Target, the nucleoid-associated protein GAU_1113 from Gemmatimonadota: MDLFKMLGQFKDMQGRMQTMQEEMSQRTFSALAGGGLVTADVDGKMQLKRIKLDASVVNPGDIEMLEDLIVVAVAEAQKKAADAMQMELQKVTGGIDLPFKLPF

Starting design, an 87-residue minibinder: SALRALRRFNRELFDIVRRHAPRVPAREIRRVFDDAVRGYLRRRRARRRQGLSPEVLRKLDATNAGIYALQAFSRLYDLIAETYGLS

Predicted structure:
């Protein structure tokens, strides 16, 4: 193990990690449910920003279907945000030569 | 689990720093790692209050552990550089 080699790799990575976190906080992730009848937008912090509904899904006789589609759309948008964060973290840490495994 | 992976990362890095940078006090290394675990746990609690699905929570938990591991590394770099007068 060469600590000074690790220090050099780390110096290069530090700026990229800060940039990655800033960019992710500004991104929006969108998902559809019900063949596109419900759209949900979340941000990189997993917060819901917008829901868009097609009028055809708004049926007072079947509120449960609407609720279910909203839950699905939001969950899928949040999954996209989580996947994107994982990918970006792997990009920041790409090329690091460590003698042990990073915890992700 | 992600917490177990973070603790393993901390242990392995502790051993490396002790072997290669012995002038860094062991208590300061442990402080850096304890702070990282506390930050990880605080973030995990906050995430669990967002009503996220179990699948999403697991993915975020792993990513969260990675972020705090890298932040601990950043603080160790600063500590080593300060102790040895590196620029």
């Amino acid at each position: 193990m060469d600590l000074f080699k690790m220090l050099g790799q780390f110096k290069d990575m530090q700026g990229r990690m800060q940039t990655m976190q800033e960019e992710m906080s500004q991104r929006t992730f969108s998902a559809l449910a019900g063949g596109g009848l419900v759209t949900a937008d979340v941000d990189g912090k997993m917060q819901l920003k917008r829901i868009k509904l097609d009028a055809s899904v708004v049926n007072p006789g079947d509120i449960e279907m609407l609720e279910d589609l909203i839950v699905v759309a939001v969950a899928e948008a949040q999954k996209k945000a989580a996947d994107a964060m994982q990918m970006e973290l792997q990009k920041v840490t790409g090329g690091i030569d460590l003698p042990f495994k990073l915890p992700f | 689990s992600a917490l177990r992976a973070l603790r393993r990362f901390n242990r392995e890095l502790f051993d490396i720093v002790r072997r290669h940078a012995p002038r860094v006090p062991a208590r300061e290394i442990r402080r850096v790692f304890d702070d990282a675990v506390r930050g990880y746990l605080r973030r995990r609690r906050a995430r669990r209050r967002q009503g996220l699905s179990p699948e999403v929570l697991r993915k975020l938990d792993a990513t969260n552990a990675g972020i705090y591991a890298l932040q601990a590394f950043s603080r160790l770099y600063d500590l080593i550089a300060e102790t040895y007068g590196l620029s």

The site was largely hydrophobic. Binder helix 1 lay against target L3 and a loop carrying F100, L102 and P103. Binder helix 3 ran across the target's helices, from K79 and D83 past M85 and L89 to M17, F10 and L7, while the end of helix 2 and the following loop met target K45 and M46. All structures and effects on binding were computed with a model rather than measured. Each trial modified the baseline, the best design up to that point.

## Trial 1: H20W/Q50Y

Binder H20 rested on target L3, and binder Q50 hydrogen-bonded to the backbone of target K45. Our model estimated that H20W/Q50Y diminished binding. W20 met target M1 instead, Y50 bonded to target Q47, and binder E55 and V56 lost contact with target K79. The larger rings may have shifted the binder, though neither was tested alone.

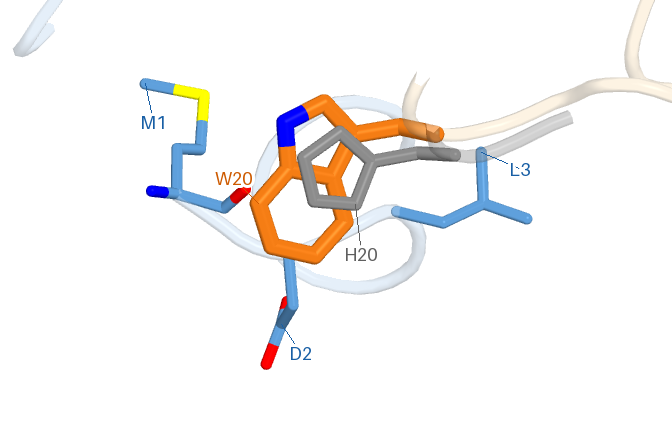
H20W beside target M1, D2 and L3, with the old side chain in gray, the new one in orange and target residues in blue. Each close-up shows one of several predicted models, with close polar atoms joined by dashes; the description keeps to bonds found in a majority of the models.

## Trial 2: S74A

S74, on binder helix 3, lay against target F10. Predicted affinity for the S74A variant stayed about the same, and serine was retained. The alanine touched target Q14 instead, and the result suggested that the hydroxyl contributed little in this design.

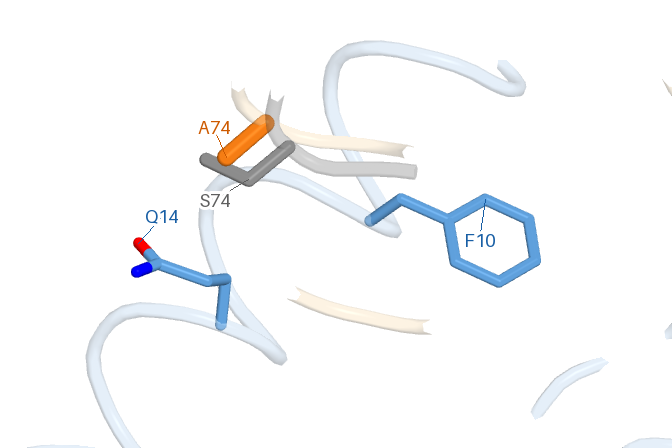
S74A with target F10 and Q14.

## Trial 3: I80V

Farther along binder helix 3, I80 only grazed target L3. I80V had an essentially neutral influence on modelled binding and was not kept. Although smaller, valine contacted target F4 and L7, so new contacts alone did not imply a better design.

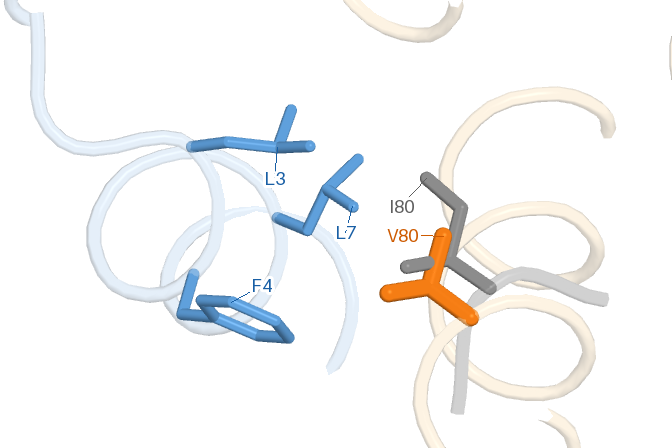
I80V with target L3, F4 and L7.

## Trial 4: K59Y/S74M

Binder K59 lay against target A82 and formed a salt bridge with target D83, while binder S74 touched target F10. The model estimated that K59Y/S74M weakened binding. The variant could not be placed reliably on the target, leaving no contacts to interpret. Loss of the charge pair and crowding by methionine were both possible causes.

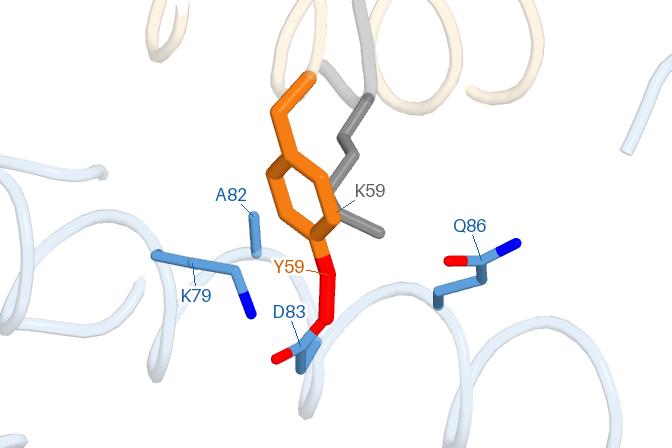
K59Y with target K79, A82, D83 and Q86.

## Trial 5: V56T

V56, early in binder helix 3, leaned on target K79. Predicted affinity for V56T was little changed, so valine stayed. Threonine, similar in shape but polar, made only glancing contact with target Q78, K79 and A82. Close packing here appeared to matter little.

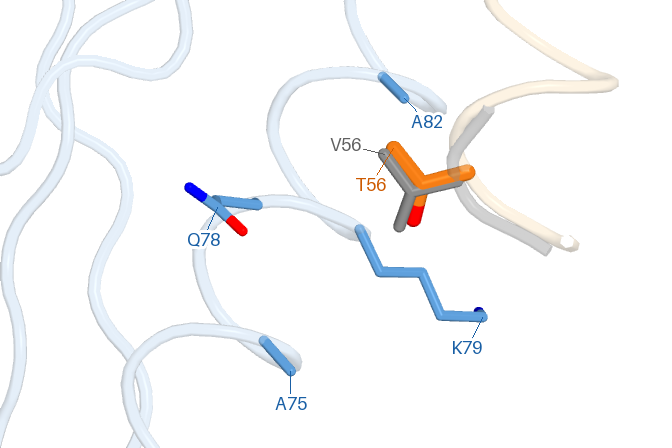
V56T among target A75, Q78, K79 and A82.

## Trial 6: Q50S/K59Y

This pair replaced two polar links, from binder Q50 to the target K45 backbone and from binder K59 to target D83. Q50S/K59Y was predicted to disfavor binding. Serine found no lasting partner, tyrosine kept only target A82, and binder L52 lost target M46. Both variants containing K59Y had fared worse, which pointed to the salt bridge without isolating it.

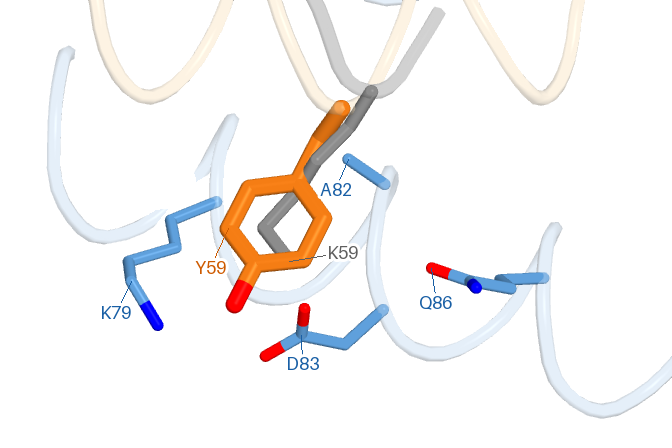
K59Y beside target K79, A82, D83 and Q86.

## Trial 7: A62G

A62, on binder helix 3, sat at the fringe of target P103 and F104. By the model's estimate, A62G left binding much as it was, and the baseline stood. Glycine remained just as peripheral, consistent with a methyl group that did little at the interface.

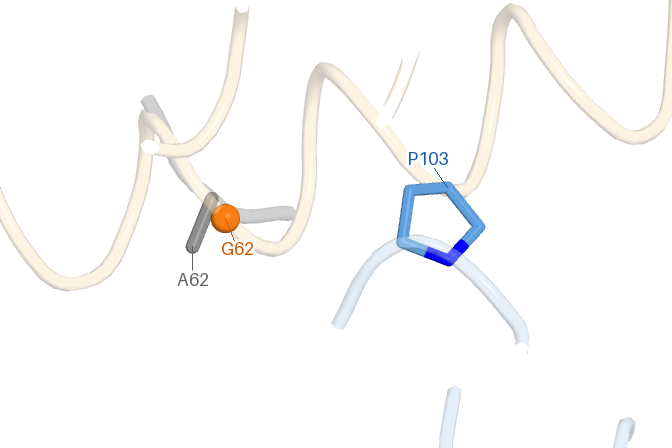
A62G near target P103.

## Trial 8: A5S/I80M

Binder A5 contacted target P103, and binder I80 brushed target L3. Computed affinity for A5S/I80M held about level, and neither substitution was adopted. Serine kept its proline contact and methionine reached target L3, F4 and L7, while binder E12 lost target F100. These changes may have been minor or may have offset each other.

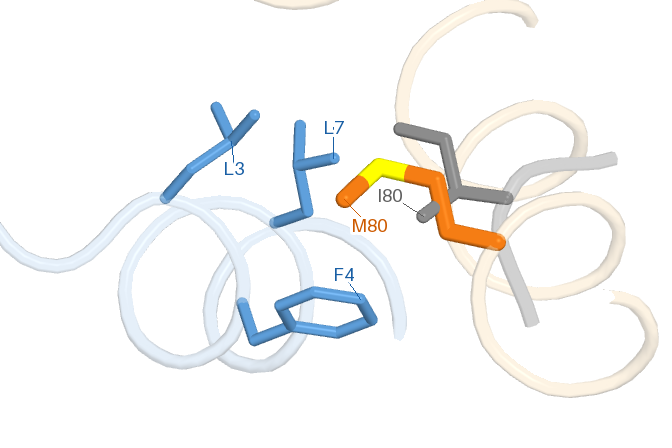
I80M against target L3, F4 and L7.

## Trial 9: A65I/L70I

In the middle of binder helix 3, A65 scarcely reached target P103, while L70 sat among target M13, M17 and T93. A65I/L70I strongly favored binding in the model and became the baseline. I65 contacted target P99, and I70 met target M13, Q14, M17 and L98. Binder F73 gained target L102, although binder A5 and A69 lost target P103. A better hydrophobic fit from one or both branched side chains seemed likely, but this trial could not divide the credit.

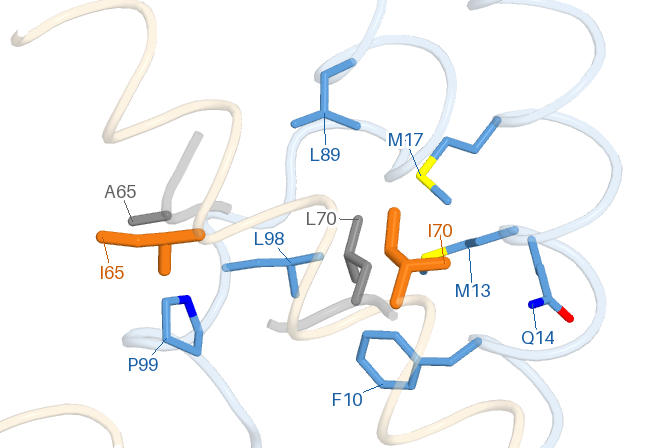
L70I and A65I with target F10, M13, Q14, M17, L89, L98 and P99.

## Trial 10: I80V

In the new baseline, binder I80 rested on target F4. Our model estimated that I80V again made no real difference to binding, and it was set aside. Valine preserved that contact, so the extra methyl group of isoleucine appeared dispensable.

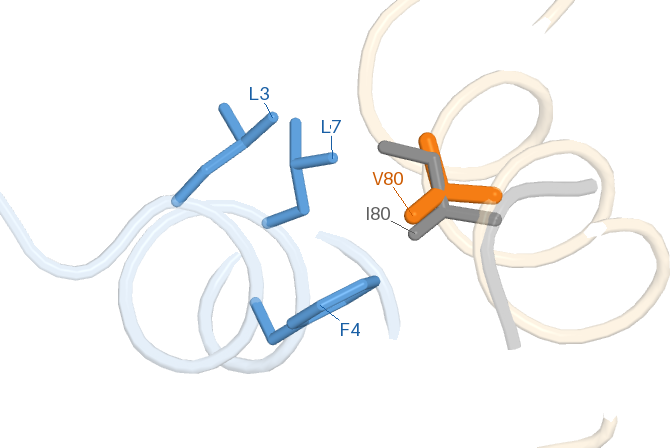
I80V beside target L3, F4 and L7.

## Trial 11: I67L

I67, on binder helix 3, lay against target M17. Predicted affinity for the I67L variant went down. Leucine touched the same methionine, so the contacts did not explain the loss, although a preference for isoleucine's branching was possible.

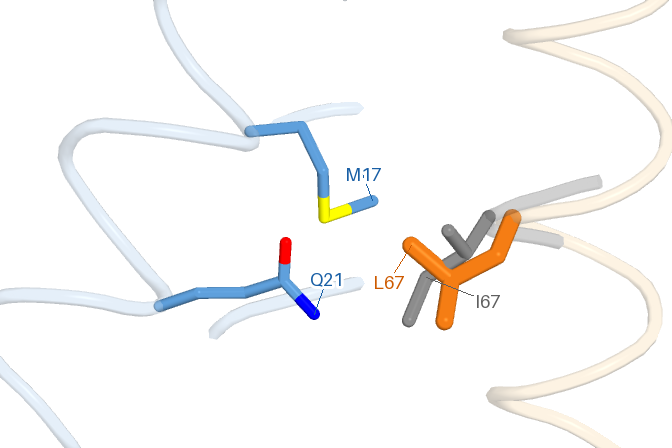
I67L with target M17 and Q21.

## Trial 12: F73G

The ring of binder F73 contacted target L7, F10 and L102. F73G was predicted to favor binding and was carried forward. Glycine hardly reached target L7 and F10, but binder helix 1 took up those partners, with L13 meeting the leucine and F9 the phenylalanine. Binder A5 also regained target P103. Removing the ring may have let helix 1 settle closer, outweighing the usual cost of glycine in a helix.

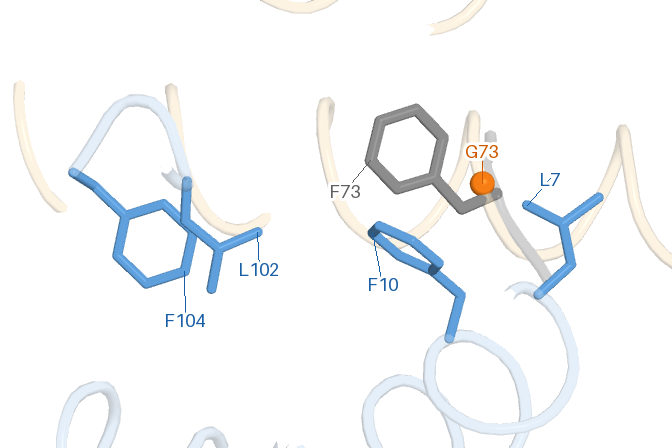
F73G among target L7, F10, L102 and F104.

## Trial 13: I16L

I16, on binder helix 1, touched target F100. The model found binding largely unchanged by I16L, and isoleucine remained. Leucine kept the aromatic contact and added target M1, suggesting that either aliphatic shape could serve.

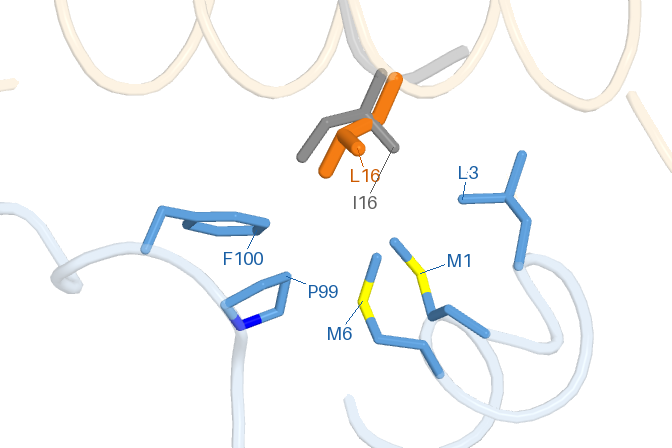
I16L with target M1, L3, M6, P99 and F100.

## Trial 14: Q50A/I80V

In this baseline, binder Q50 only skimmed target K45, M46 and Q47, and binder I80 lay on target L3. Predicted affinity for Q50A/I80V stayed about the same, and the pair was not kept. Alanine had no stable partner, valine met target L3, F4 and L7, and binder R47 lost its hydrogen bond to the target K45 backbone. Polar contacts at this edge seemed to be optional.

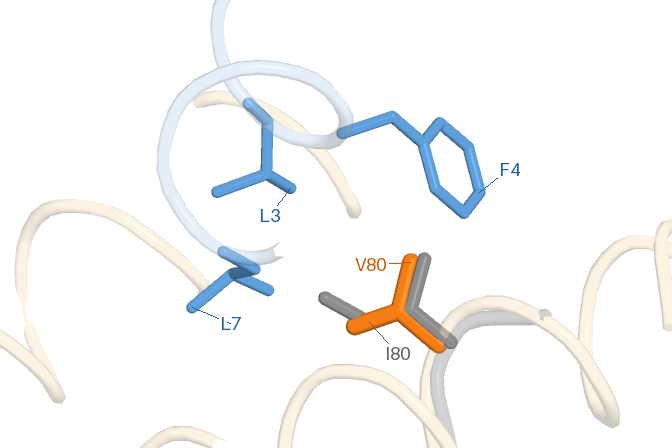
I80V near target L3, F4 and L7.

## Trial 15: L52R

L52, in the loop before binder helix 3, nestled against target M46 and Q78. L52R disfavored binding in the model. Arginine kept both neighbors, but binder R47 lost its bond to target K45 and binder L60 parted from target A82. A long, charged side chain probably suited the methionine surface less well and disturbed nearby packing.

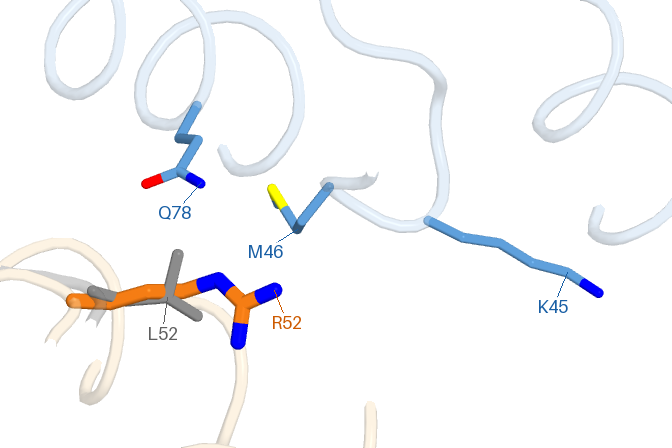
L52R with target K45, M46 and Q78.

## Trial 16: R47K/V56I

Binder R47 hydrogen-bonded to the target K45 backbone, and binder V56 touched target K79. Our model estimated that R47K/V56I did not appreciably alter binding, so the baseline stood. The new lysine lost the hydrogen bond, isoleucine added target Q78, and binder E55 lost its salt bridge to target K79. Extra packing may have compensated, or those polar links may have been worth little.

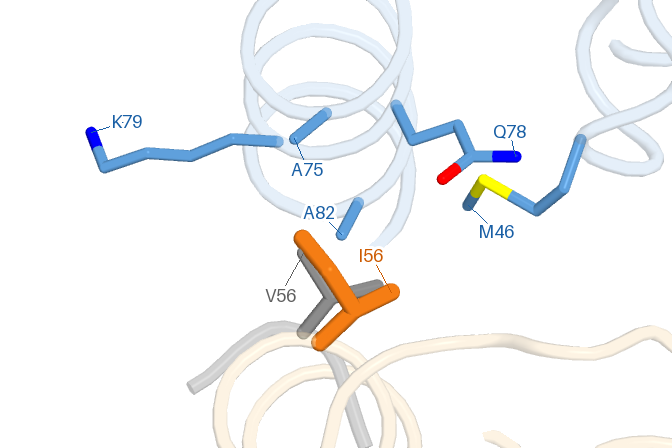
V56I among target M46, A75, Q78, K79 and A82.

## Trial 17: F9I

F9, on binder helix 1, spanned target F10, F100 and P103. Computed affinity for F9I remained similar, and phenylalanine was retained. Isoleucine held only target F100, but binder L13 picked up target F10 and binder E12 picked up target F100. Neighbors along the helix appeared able to share the packing.

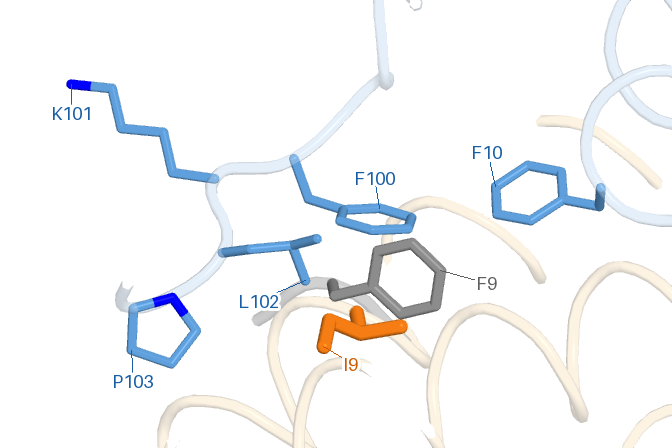
F9I with target F10, F100, K101, L102 and P103.

## Trial 18: I65A

Binder I65, introduced in trial 9, now lay against target P103. I65A, which restored the starting residue, was predicted to favor binding and entered the baseline. Alanine kept the proline contact and binder F9 gained target L102, although polar links to target K79 and K11 were lost. The smaller side chain may have left more room for the target loop. The result also pointed to L70I as the source of the gain in trial 9, with the caveat that F73G had since changed the surroundings.

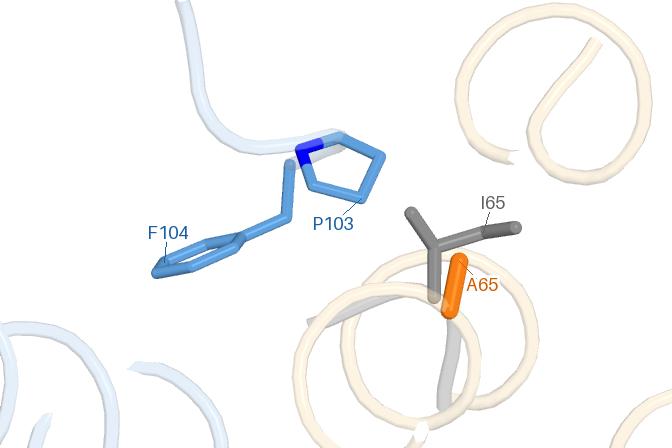
I65A beside target P103 and F104.

## The resulting design

The best design came from trial 18 and differed from the start only by L70I/F73G. Its predicted binding was far better, and its interface was modelled with confidence.

Final sequence: SALRALRRFNRELFDIVRRHAPRVPAREIRRVFDDAVRGYLRRRRARRRQGLSPEVLRKLDATNAGIYAIQAGSRLYDLIAETYGLS

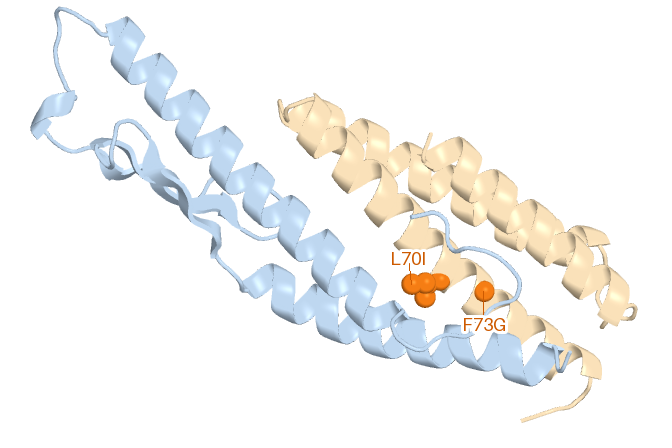
The final complex, with the target in pale blue, the binder in pale orange and the side chains that differ from the start as orange spheres.

## What the target wants

The predictions favored a hydrophobic face on which shape mattered more than bulk. At its center, they preferred isoleucine at binder positions 67 and 70, both against target M17. Small residues did better nearby: glycine at 73, beside target L7 and F10, and, with that glycine present, alanine at 65 against target P103. Binder F9, L13 and I16 covered target F100, and positions 9 and 16 each tolerated another hydrophobic side chain.

Toward one end, the favored design had binder L52 and L60 on target M46, with binder K59 paired to target D83. At the other, binder Y77 and I80 lay over target F4 and L7. Binder positions 56, 62 and 80 were indifferent to the substitutions tried.

The predictions argued against arginine at binder position 52, leucine at 67 and phenylalanine at 73. With less certainty, because the evidence came from paired substitutions, they also disfavored large aromatic rings at 20 and 50 together, and giving up the lysine at 59.